# Nanobody Design Notes: A TrmH Family RNA Methyltransferase Target

The target is a TrmH family RNA methyltransferase from Caulobacteraceae.

Target sequence: MSDFAPPVVILDKPQLAENIGAVARVMANFGLVDLRLVAPRDGWPQDRAWASASGADWVLDDLRVFDSVAEAVSDLE

Starting nanobody: QVQLQESGGGLVQAGDSLRLSCAASGRIDSNTIMGWFRQAPGKEREFVAASFLKDVYADSVKGRFTISRNNAKNTVYLQMNSLKPEDTAVYYCVAFKLERIGSRRVFPVPPYWGQGTQVTVSS

In silico complex, binder last:
């Protein structure tokens, strides 16, 4: 019933930076702007992600990193 | 798990058309974003097109490429018209399966990638 708020995309333990970038690129095309990473395996930031996200850099620039899924969803209803 | 198999690549001349197909095994539903990326030699993989609630395209292919999908066959297509030498690349099918947590939160798993199909456009 709360379908009017844009969905938040959460990646749990992502590893490959190009996959994070591909997610961001696709998110931007569908108007999804809130990307959250939980415990990224190779850390964050990683420059290769921006190469995959060409034209969607703001998604990566504004993403947030969390230590757990519980923290990543703590502000969501 | 989803496995993706591309087909339809080949060698063509500038101005020609090709249709790529991507057959998915496993369960593909309306919560799956299907798309295409491509990678030219020595370059990074770049977005081409995706289909979800609507169809979206990279600026470099708008008006020339059309994505479509047949959910009954678990297949997505890329119709490529007016091909140019700069379209030469390995074309990869990609699937992003969204999963729900709570009412509207989604948890994409890592994207699934196909093996790629070569498209070569000679002038």
């Amino acid at each position: 019933m709360s379908d009017f708020a844009p969905p938040v995309v959460i990646l749990d333990k992502p590893q490959l930076a190009e996959n994070i970038g591909a997610v961001a690129r696709v998110m931007a095309n569908f108007g999804l702007v809130d990307l959250r990473l939980v415990a990224p395996r190779d850390g964050w930031p990683q420059d290769r992600a921006w190469a995959s996200a060409s034209g969607a850099d703001w998604v990566l620039d504004d993403l947030r990193v969390f230590d757990s899924v519980a923290e990543a969803v703590s502000d969501l209803e | 798990q989803v496995q993706l198999q591309e087909s339809g690549g080949g060698l063509v001349q500038a101005g020609d058309s090709l249709r790529l197909s991507c057959a998915a095994s496993g369960r593909i539903d309306s919560n799956t974003i299907m798309g295409w990326f491509r990678q030219a030699p020595g370059k990074e993989r770049e977005f081409v097109a995706a289909s979800f609630l609507k169809d979206v395209y990279a600026d470099s292919v708008k008006g020339r490429f059309t994505i479509s999908r047949n959910n009954a066959k678990n297949t997505v297509y890329l119709q490529m018209n007016s091909l140019k030498p700069e379209d030469t690349a390995v074309y990869y099918c990609v699937a992003f399966k969204l999963e729900r947590i709570g009412s509207r939160r989604v948890f994409p798993v890592p994207p699934y990638w196909g093996q790629g199909t070569q498209v070569t456009v000679s002038s």

Nobody has measured binding here: every structure and every outcome below is computed by a structure prediction model.

## Trial 1: K54R

K54R is predicted to be harmless: predicted affinity stays about level, and the starting nanobody remains the working design, the one each new swap is tested on. Binder residues are numbered straight along the chain, not by an antibody scheme. Lys54 sits in CDR2, where it packs against the target's Phe30. Arg54 keeps that packing, and its side chain adds a hydrogen bond to the backbone of the target's Asn29. Both side chains are long and positively charged, which probably explains why so little changes; the extra bond brings no visible gain.

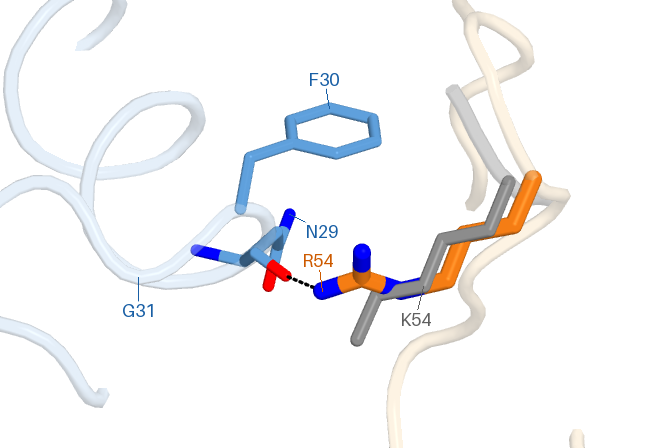
Close-up of K54R, with the old side chain in gray, the new one in orange and the target's Asn29, Phe30 and Gly31 in blue. In every panel, a dashed line is a polar contact in that particular model; a bond that most other predictions lack is treated as absent in the text.

## Trial 2: F52Y + F96D

This pair is predicted to be harmful, so the working design stays as it is. In CDR2, Phe52 packs on the target's Phe30. In CDR3, Phe96 packs on a greasy patch of the target made by Ala22, Val23 and Val26. With both swaps in place the model gives no reliable placement, so the new contacts can't be read. The likelier culprit is Asp96, since a negative charge suits a nonpolar patch poorly, but the two swaps are never separated.

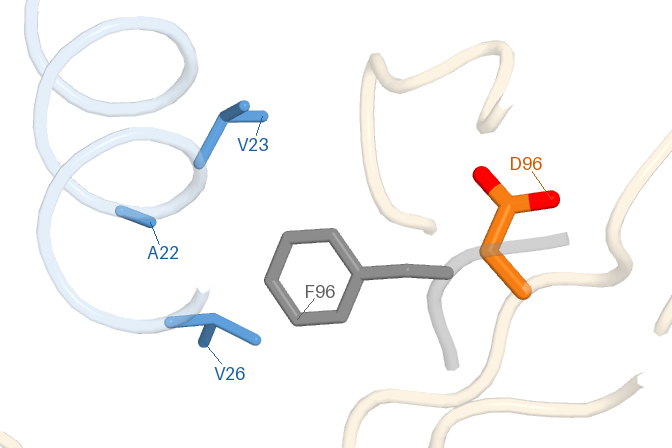
Close-up of F96D, the variant laid onto the earlier design's pose, with the target's Ala22, Val23 and Val26.

## Trial 3: R104P

Predicted affinity is about the same after R104P, and the working design is kept. Arg104, in CDR3, has only slight contact with the target's Asp3 and Pro7, and Pro104 has no lasting contact at all. The whole binder shifts, however. Phe47 gains packing on the target's Val26, Leu98 on Leu32, and Glu99 forms a backbone-to-backbone hydrogen bond with Val8. In exchange, Ile33 loses Val26, Arg105 loses its packing on Leu76, and Val106 loses its backbone bond with Val8. The gains and losses seem roughly to cancel.

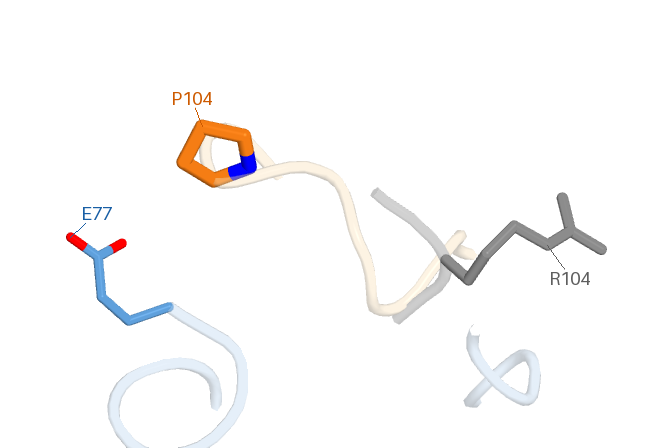
Close-up of R104P, the old binder laid onto the new pose, with the target's Glu77.

## Trial 4: L53R + F96L

Together these swaps are predicted to be harmless, and the working design does not change. Leu53, in CDR2, only grazes the target's Phe30, and Arg53 finds no steady partner. Phe96 gives up more: its packing on the target's Ala22, Val23 and Val26 shrinks to a light touch on Val23 once it becomes Leu96. Elsewhere, Val106 gains packing on the target's Val8. Leucine is smaller than phenylalanine but still nonpolar, which may be why the patch tolerates it.

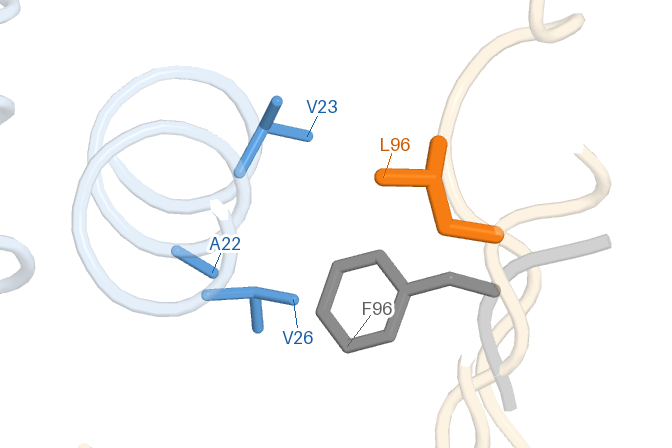
Close-up of F96L, with the target's Ala22, Val23 and Val26.

## Trial 5: L53R + K54R

Here too the pair is predicted to be harmless, with no change to the working design. Both residues are neighbors in CDR2 near the target's Phe30, which Leu53 grazes and Lys54 packs against. The model can't place the double variant reliably, so its contacts say nothing about the result. The outcome does agree with Trial 1, where K54R alone is also neutral, and with Trial 4, where L53R is again part of a neutral pair.

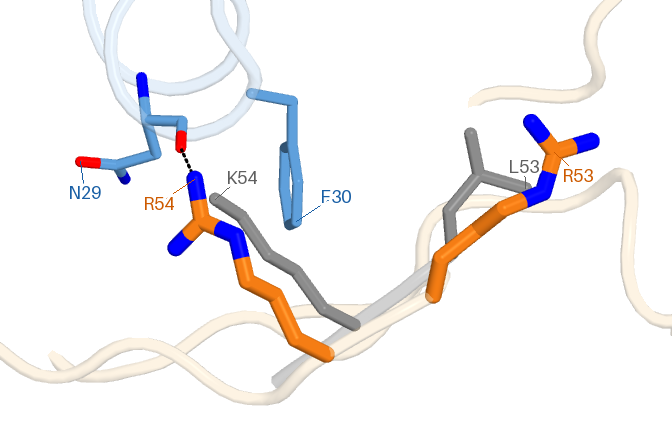
Close-up of L53R and K54R, with the target's Asn29 and Phe30.

## Trial 6: F52M + V56I

Predicted affinity is lower with this pair, and the working design is retained. Both positions are in CDR2. Phe52 packs on the target's Phe30, while Val56 packs on Asn29 and Phe30. No trustworthy pose emerges for the variant, so what Met52 and Ile56 do instead is unknown. One plausible reason is that Met52 lacks the aromatic ring that Phe52 sets against the target's Phe30. The bulkier Ile56 could equally be at fault.

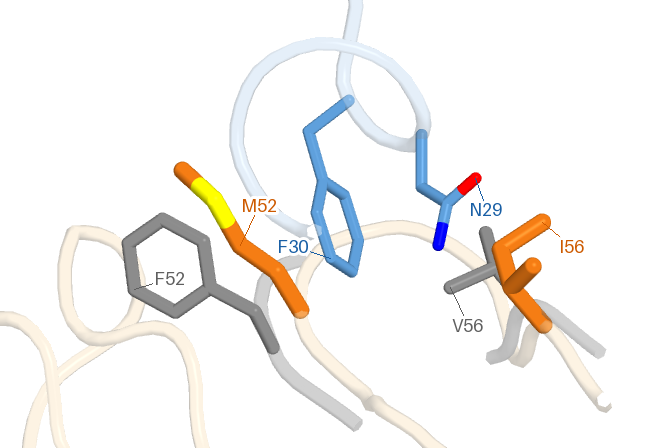
Close-up of F52M and V56I, with the target's Asn29 and Phe30.

## Trial 7: I33K + R105Y

I33K + R105Y is predicted to be harmful and is not carried forward. Ile33, in CDR1, packs on the target's Val26 and Phe30. Arg105, in CDR3, packs on Val73 and Leu76, and its side chain hydrogen bonds to the backbone of Leu76 and Glu77. The variant's pose is too uncertain to read. Lys33 probably costs something, because it brings a charge to a nonpolar spot, and Tyr105 can't keep arginine's positive charge. The trial can't divide the blame.

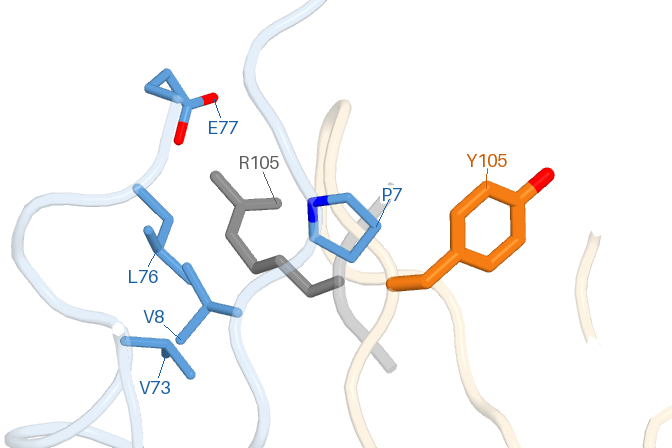
Close-up of R105Y, with the target's Pro7, Val8, Val73, Leu76 and Glu77.

## Trial 8: F107V + P108I

This pair is predicted to be helpful, with plainly higher predicted affinity, and it becomes the working design. Both residues are in CDR3. Phe107 packs on the target's Ile10 and Val69, and the smaller Val107 keeps only Ile10. Pro108 packs on Val9 and Leu11. Ile108 keeps Val9, trades Leu11 for Val23, and adds a backbone-to-backbone hydrogen bond with Ile10. Proline has no backbone N–H to offer and isoleucine does, so P108I may well be the source of the gain, though this trial alone doesn't prove it.

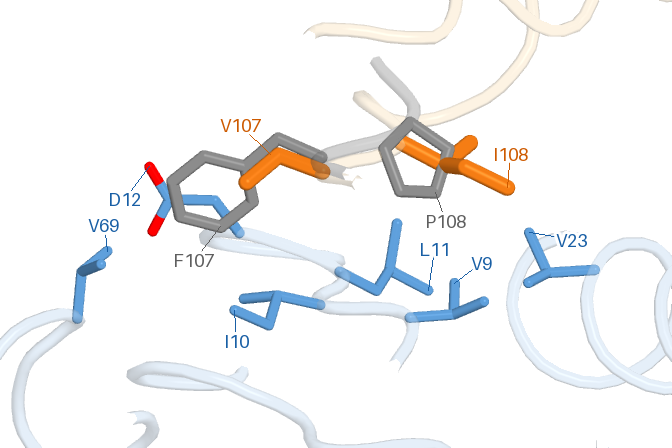
Close-up of F107V and P108I, with the target's Val9, Ile10, Leu11, Asp12, Val23 and Val69.

## Trial 9: I33T + A50S

Tested on the new working design, this pair is predicted to be harmful and is dropped. In CDR1, Ile33 packs on the target's Val26 and Phe30; in CDR2, Ala50 packs on Phe30. Each swap adds a hydroxyl group beside nonpolar target side chains, a likely reason for the loss. The model settles on no dependable pose, so neither the new contacts nor each swap's share can be stated.

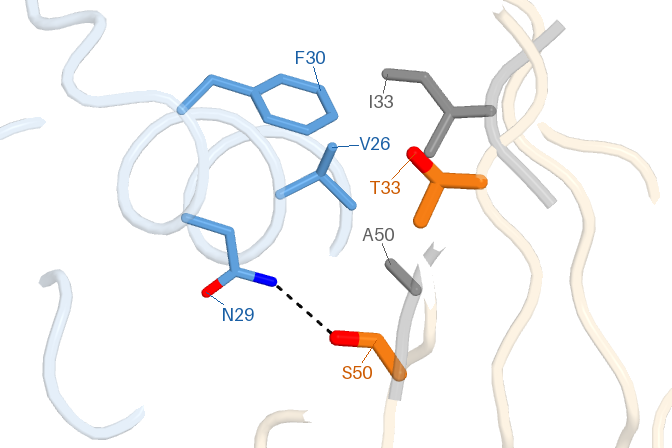
Close-up of I33T and A50S, with the target's Val26, Asn29 and Phe30.

## Trial 10: I33T + R104S

Predicted affinity is far lower with this pair, and the working design stands. Ile33 again packs on the target's Val26 and Phe30. Arg104, in CDR3, now pairs its backbone with that of the target's Val8. The variant has no reliable pose, so whether that pairing survives is unknown. I33T now appears in two harmful pairs, which fits a need for a nonpolar side chain there. R104S may add to the damage, but neither swap is tested alone.

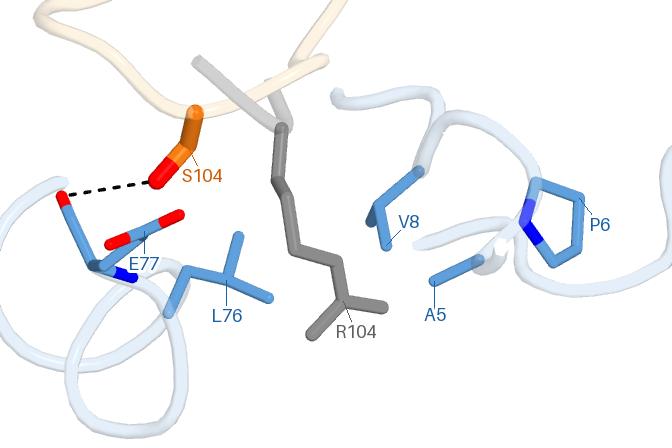
Close-up of R104S, with the target's Ala5, Pro6, Val8, Leu76 and Glu77.

## Trial 11: V56Q + V106I

These two swaps are predicted to be harmless, so the working design carries on unchanged. In CDR2, Gln56 packs on the target's Asn29 and Phe30, just as Val56 does. In CDR3, Val106 packs on Pro7 and forms backbone hydrogen bonds with Val8 and Ile10; Ile106 keeps all of this and adds packing on Val9. Away from the swaps, the binder's Glu44 gains a salt bridge with the target's Arg48, while Phe37 loses Val26. The contacts look slightly richer, yet they don't explain why the prediction fails to improve.

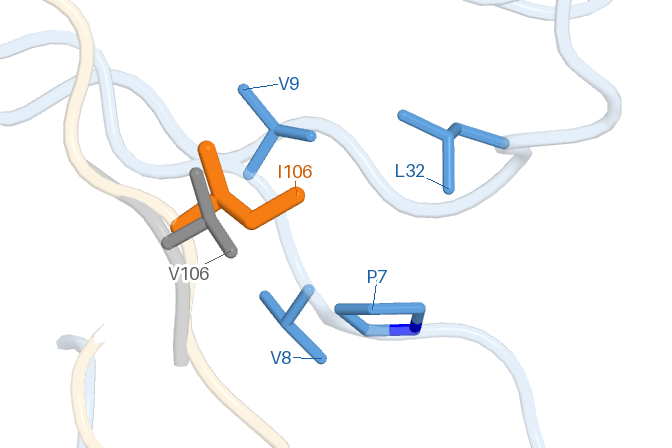
Close-up of V106I, with the target's Pro7, Val8, Val9 and Leu32.

## Trial 12: F52W + V109A

F52W + V109A is predicted to be helpful, and the pair joins the working design. In CDR2, Phe52 packs on the target's Phe30; Trp52 holds that contact and extends to Leu32. In CDR3, residue 109 makes only slight contact with the target's Leu11, whether it is valine or alanine. Tryptophan's larger aromatic surface is the likelier reason for the gain, though V109A is never tested without it.

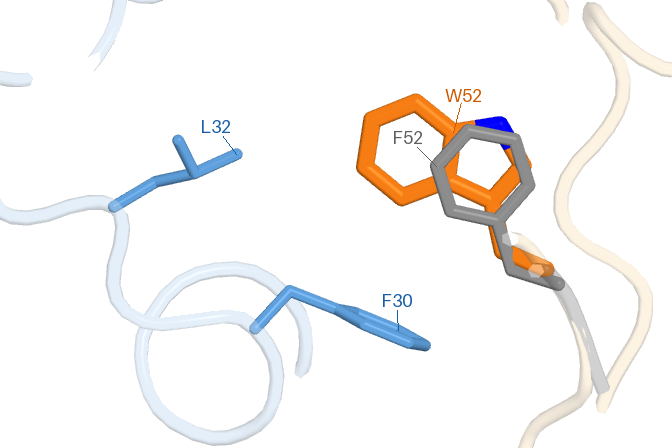
Close-up of F52W, with the target's Phe30 and Leu32.

## Trial 13: V56A + V106L

Predicted affinity is higher again, and both swaps are carried forward. Ala56, in CDR2, is smaller than Val56: it still packs on the target's Asn29 but lets go of Phe30. In CDR3, Leu106 keeps the packing on Pro7 and the backbone hydrogen bonds with Val8 and Ile10, and adds packing on Val9 and Leu32. The improvement probably owes most to Leu106, whose longer nonpolar side chain reaches more of the target, but the pair is not split.

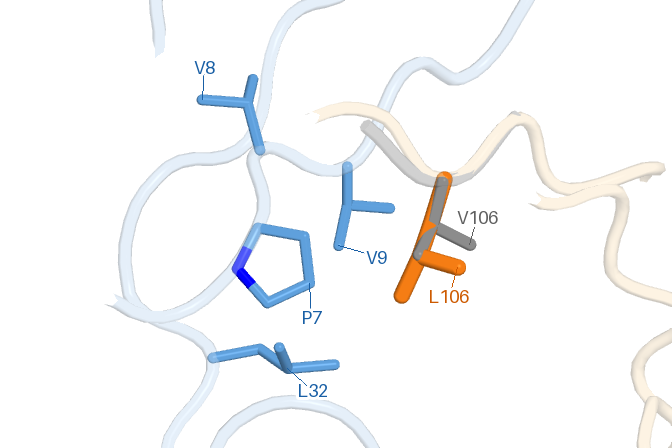
Close-up of V106L, with the target's Pro7, Val8, Val9 and Leu32.

## Trial 14: V107I + P110V

This CDR3 pair is predicted to be harmful, and the working design is left alone. Val107 only grazes the target's Ile10, and Ile107 does no better. Pro110 packs on Leu11, whereas Val110 spreads into faint contacts with Leu11, Pro14 and Asn19. Nearby, Leu106 loses its packing on Leu32, and Ile108 loses Leu11. The drop probably reflects this general loss of nonpolar packing, which can't be pinned on one swap.

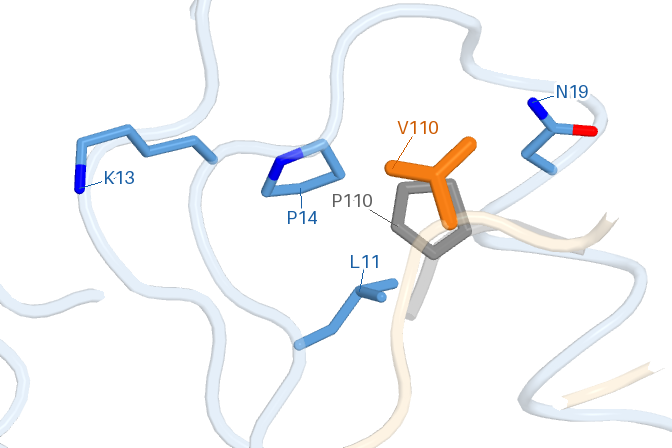
Close-up of P110V, with the target's Leu11, Lys13, Pro14 and Asn19.

## Trial 15: R105K + L106D

R105K + L106D is predicted to be harmful and goes no further. Both are in CDR3. Arg105 packs on the target's Val73; Lys105 packs on Val73 and Leu76, and its side chain hydrogen bonds to the backbone of Glu77. Asp106 keeps the backbone bonds with Val8 and Ile10 and the packing on Pro7, but loses Val9 and Leu32. With Lys105 well engaged, the likelier problem is Asp106, a short, charged side chain in a nonpolar setting.

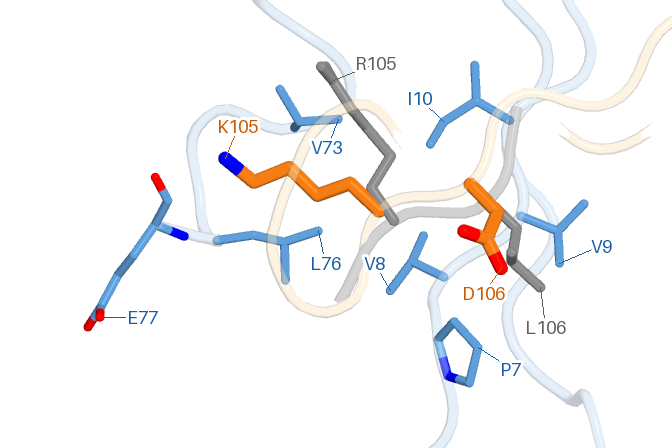
Close-up of R105K and L106D, with the target's Pro7, Val8, Val9, Ile10, Val73, Leu76 and Glu77.

## Trial 16: V107F

V107F is predicted to be helpful, and it updates the working design. It restores the phenylalanine that the starting nanobody has at this CDR3 position. Val107 barely reaches the target's Ile10, while Phe107 packs on both Ile10 and Val69. There are costs: Leu106 loses Leu32, and Ile108 and Pro110 both lose Leu11. The larger aromatic side chain seems to repay them. Because this swap is made alone, the gain is its own. It also hints that P108I, not F107V, is what helps in Trial 8, although the surrounding design has changed since.

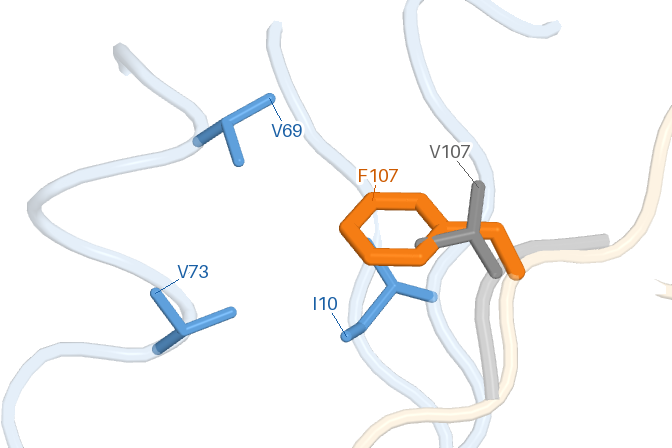
Close-up of V107F, with the target's Ile10, Val69 and Val73.

## Trial 17: I33P + G102R

The pair is predicted to be strongly harmful, and the working design is kept. Ile33, in CDR1, packs on the target's Val26 and Phe30; Pro33 holds on to neither. In CDR3, residue 102 has no steady target contact as glycine or as arginine. Pro111 gains packing on Val23, but Phe47 loses Val26, Arg104 loses Leu76, and Ile108 loses Val23. Losing isoleucine's packing is a probable cause, though an effect of Arg102 can't be excluded.

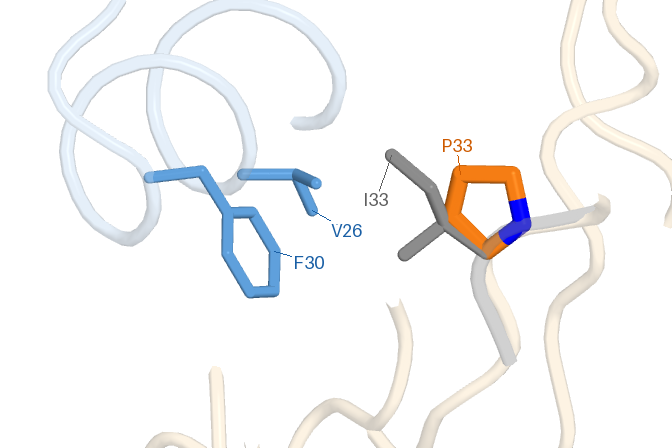
Close-up of I33P, with the target's Val26 and Phe30.

## Trial 18: I108T + P111L

Predicted affinity falls far with this CDR3 pair, and the working design is unchanged. Ile108 packs on the target's Val9 and Val23 and shares a backbone-to-backbone hydrogen bond with Ile10. Thr108 loses all of that, and its side chain bonds to the backbone of Ile10 instead. Leu111 keeps Pro111's packing on Asn19 and adds Val23. Other contacts reshuffle: Phe96 swaps Ala22 for Met27, Leu98 gains Leu32, Arg105 gains Ala5, Phe47 loses Val26, and Arg104 loses its backbone bond with Val8. Thr108 is smaller and more polar than isoleucine, which may explain much of the loss, but P111L is not cleared.

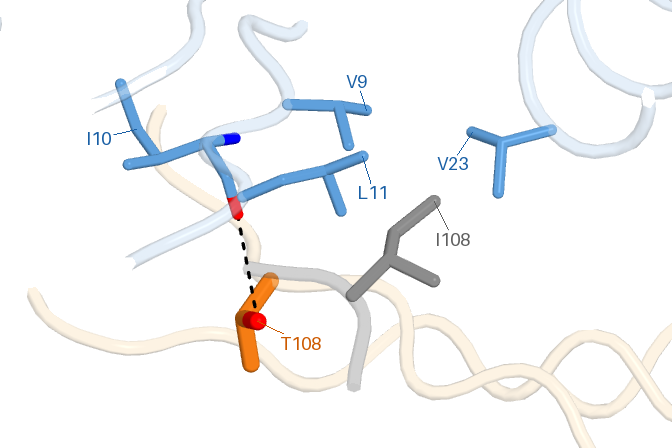
Close-up of I108T, with the target's Val9, Ile10, Leu11 and Val23.

## The Best Design

The best design is the one reached with V107F. It differs from the starting nanobody by F52W, V56A, V106L, P108I and V109A, and its predicted affinity is far higher.

Final nanobody: QVQLQESGGGLVQAGDSLRLSCAASGRIDSNTIMGWFRQAPGKEREFVAASWLKDAYADSVKGRFTISRNNAKNTVYLQMNSLKPEDTAVYYCVAFKLERIGSRRLFIAPPYWGQGTQVTVSS

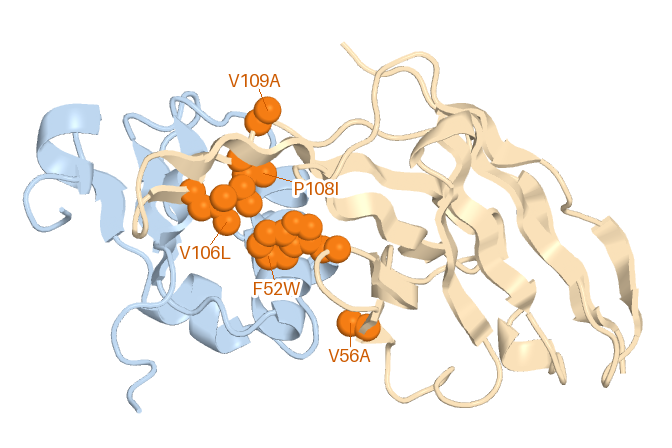
The whole final complex, with the target in pale blue, the binder in pale orange and the side chains that differ from the start as orange spheres.

## What This Target Wants from a Binder

The predictions favor a nonpolar binder surface set against the target's Val26 and Phe30, with CDR3 running along the strand from Val8 to Leu11.

At position 33, keep isoleucine. Lysine, threonine and proline all appear in harmful pairs, although none is tested alone. At position 52, a large aromatic side chain looks best: tryptophan sits in a helpful pair, while tyrosine and methionine sit in harmful ones. Position 96 faces a nonpolar patch, where leucine is tolerated and aspartate is suspect.

In CDR3, position 106 favors leucine, with isoleucine harmless and aspartate probably harmful. Position 107 favors phenylalanine over valine, the clearest lesson here because that swap is tested alone. Position 108 favors isoleucine, which combines nonpolar packing with a backbone hydrogen bond; threonine comes with a large predicted loss.

Other positions are more forgiving or less certain. Position 54 accepts lysine or arginine. Position 56 tolerates glutamine and does well as alanine alongside Leu106. Arg105 is best left alone, since both of its replacements occur in harmful pairs, though their partners may be to blame.

Above all, avoid placing charged or polar side chains against the nonpolar patches, and don't count contacts as proof: several swaps gain them with no predicted benefit.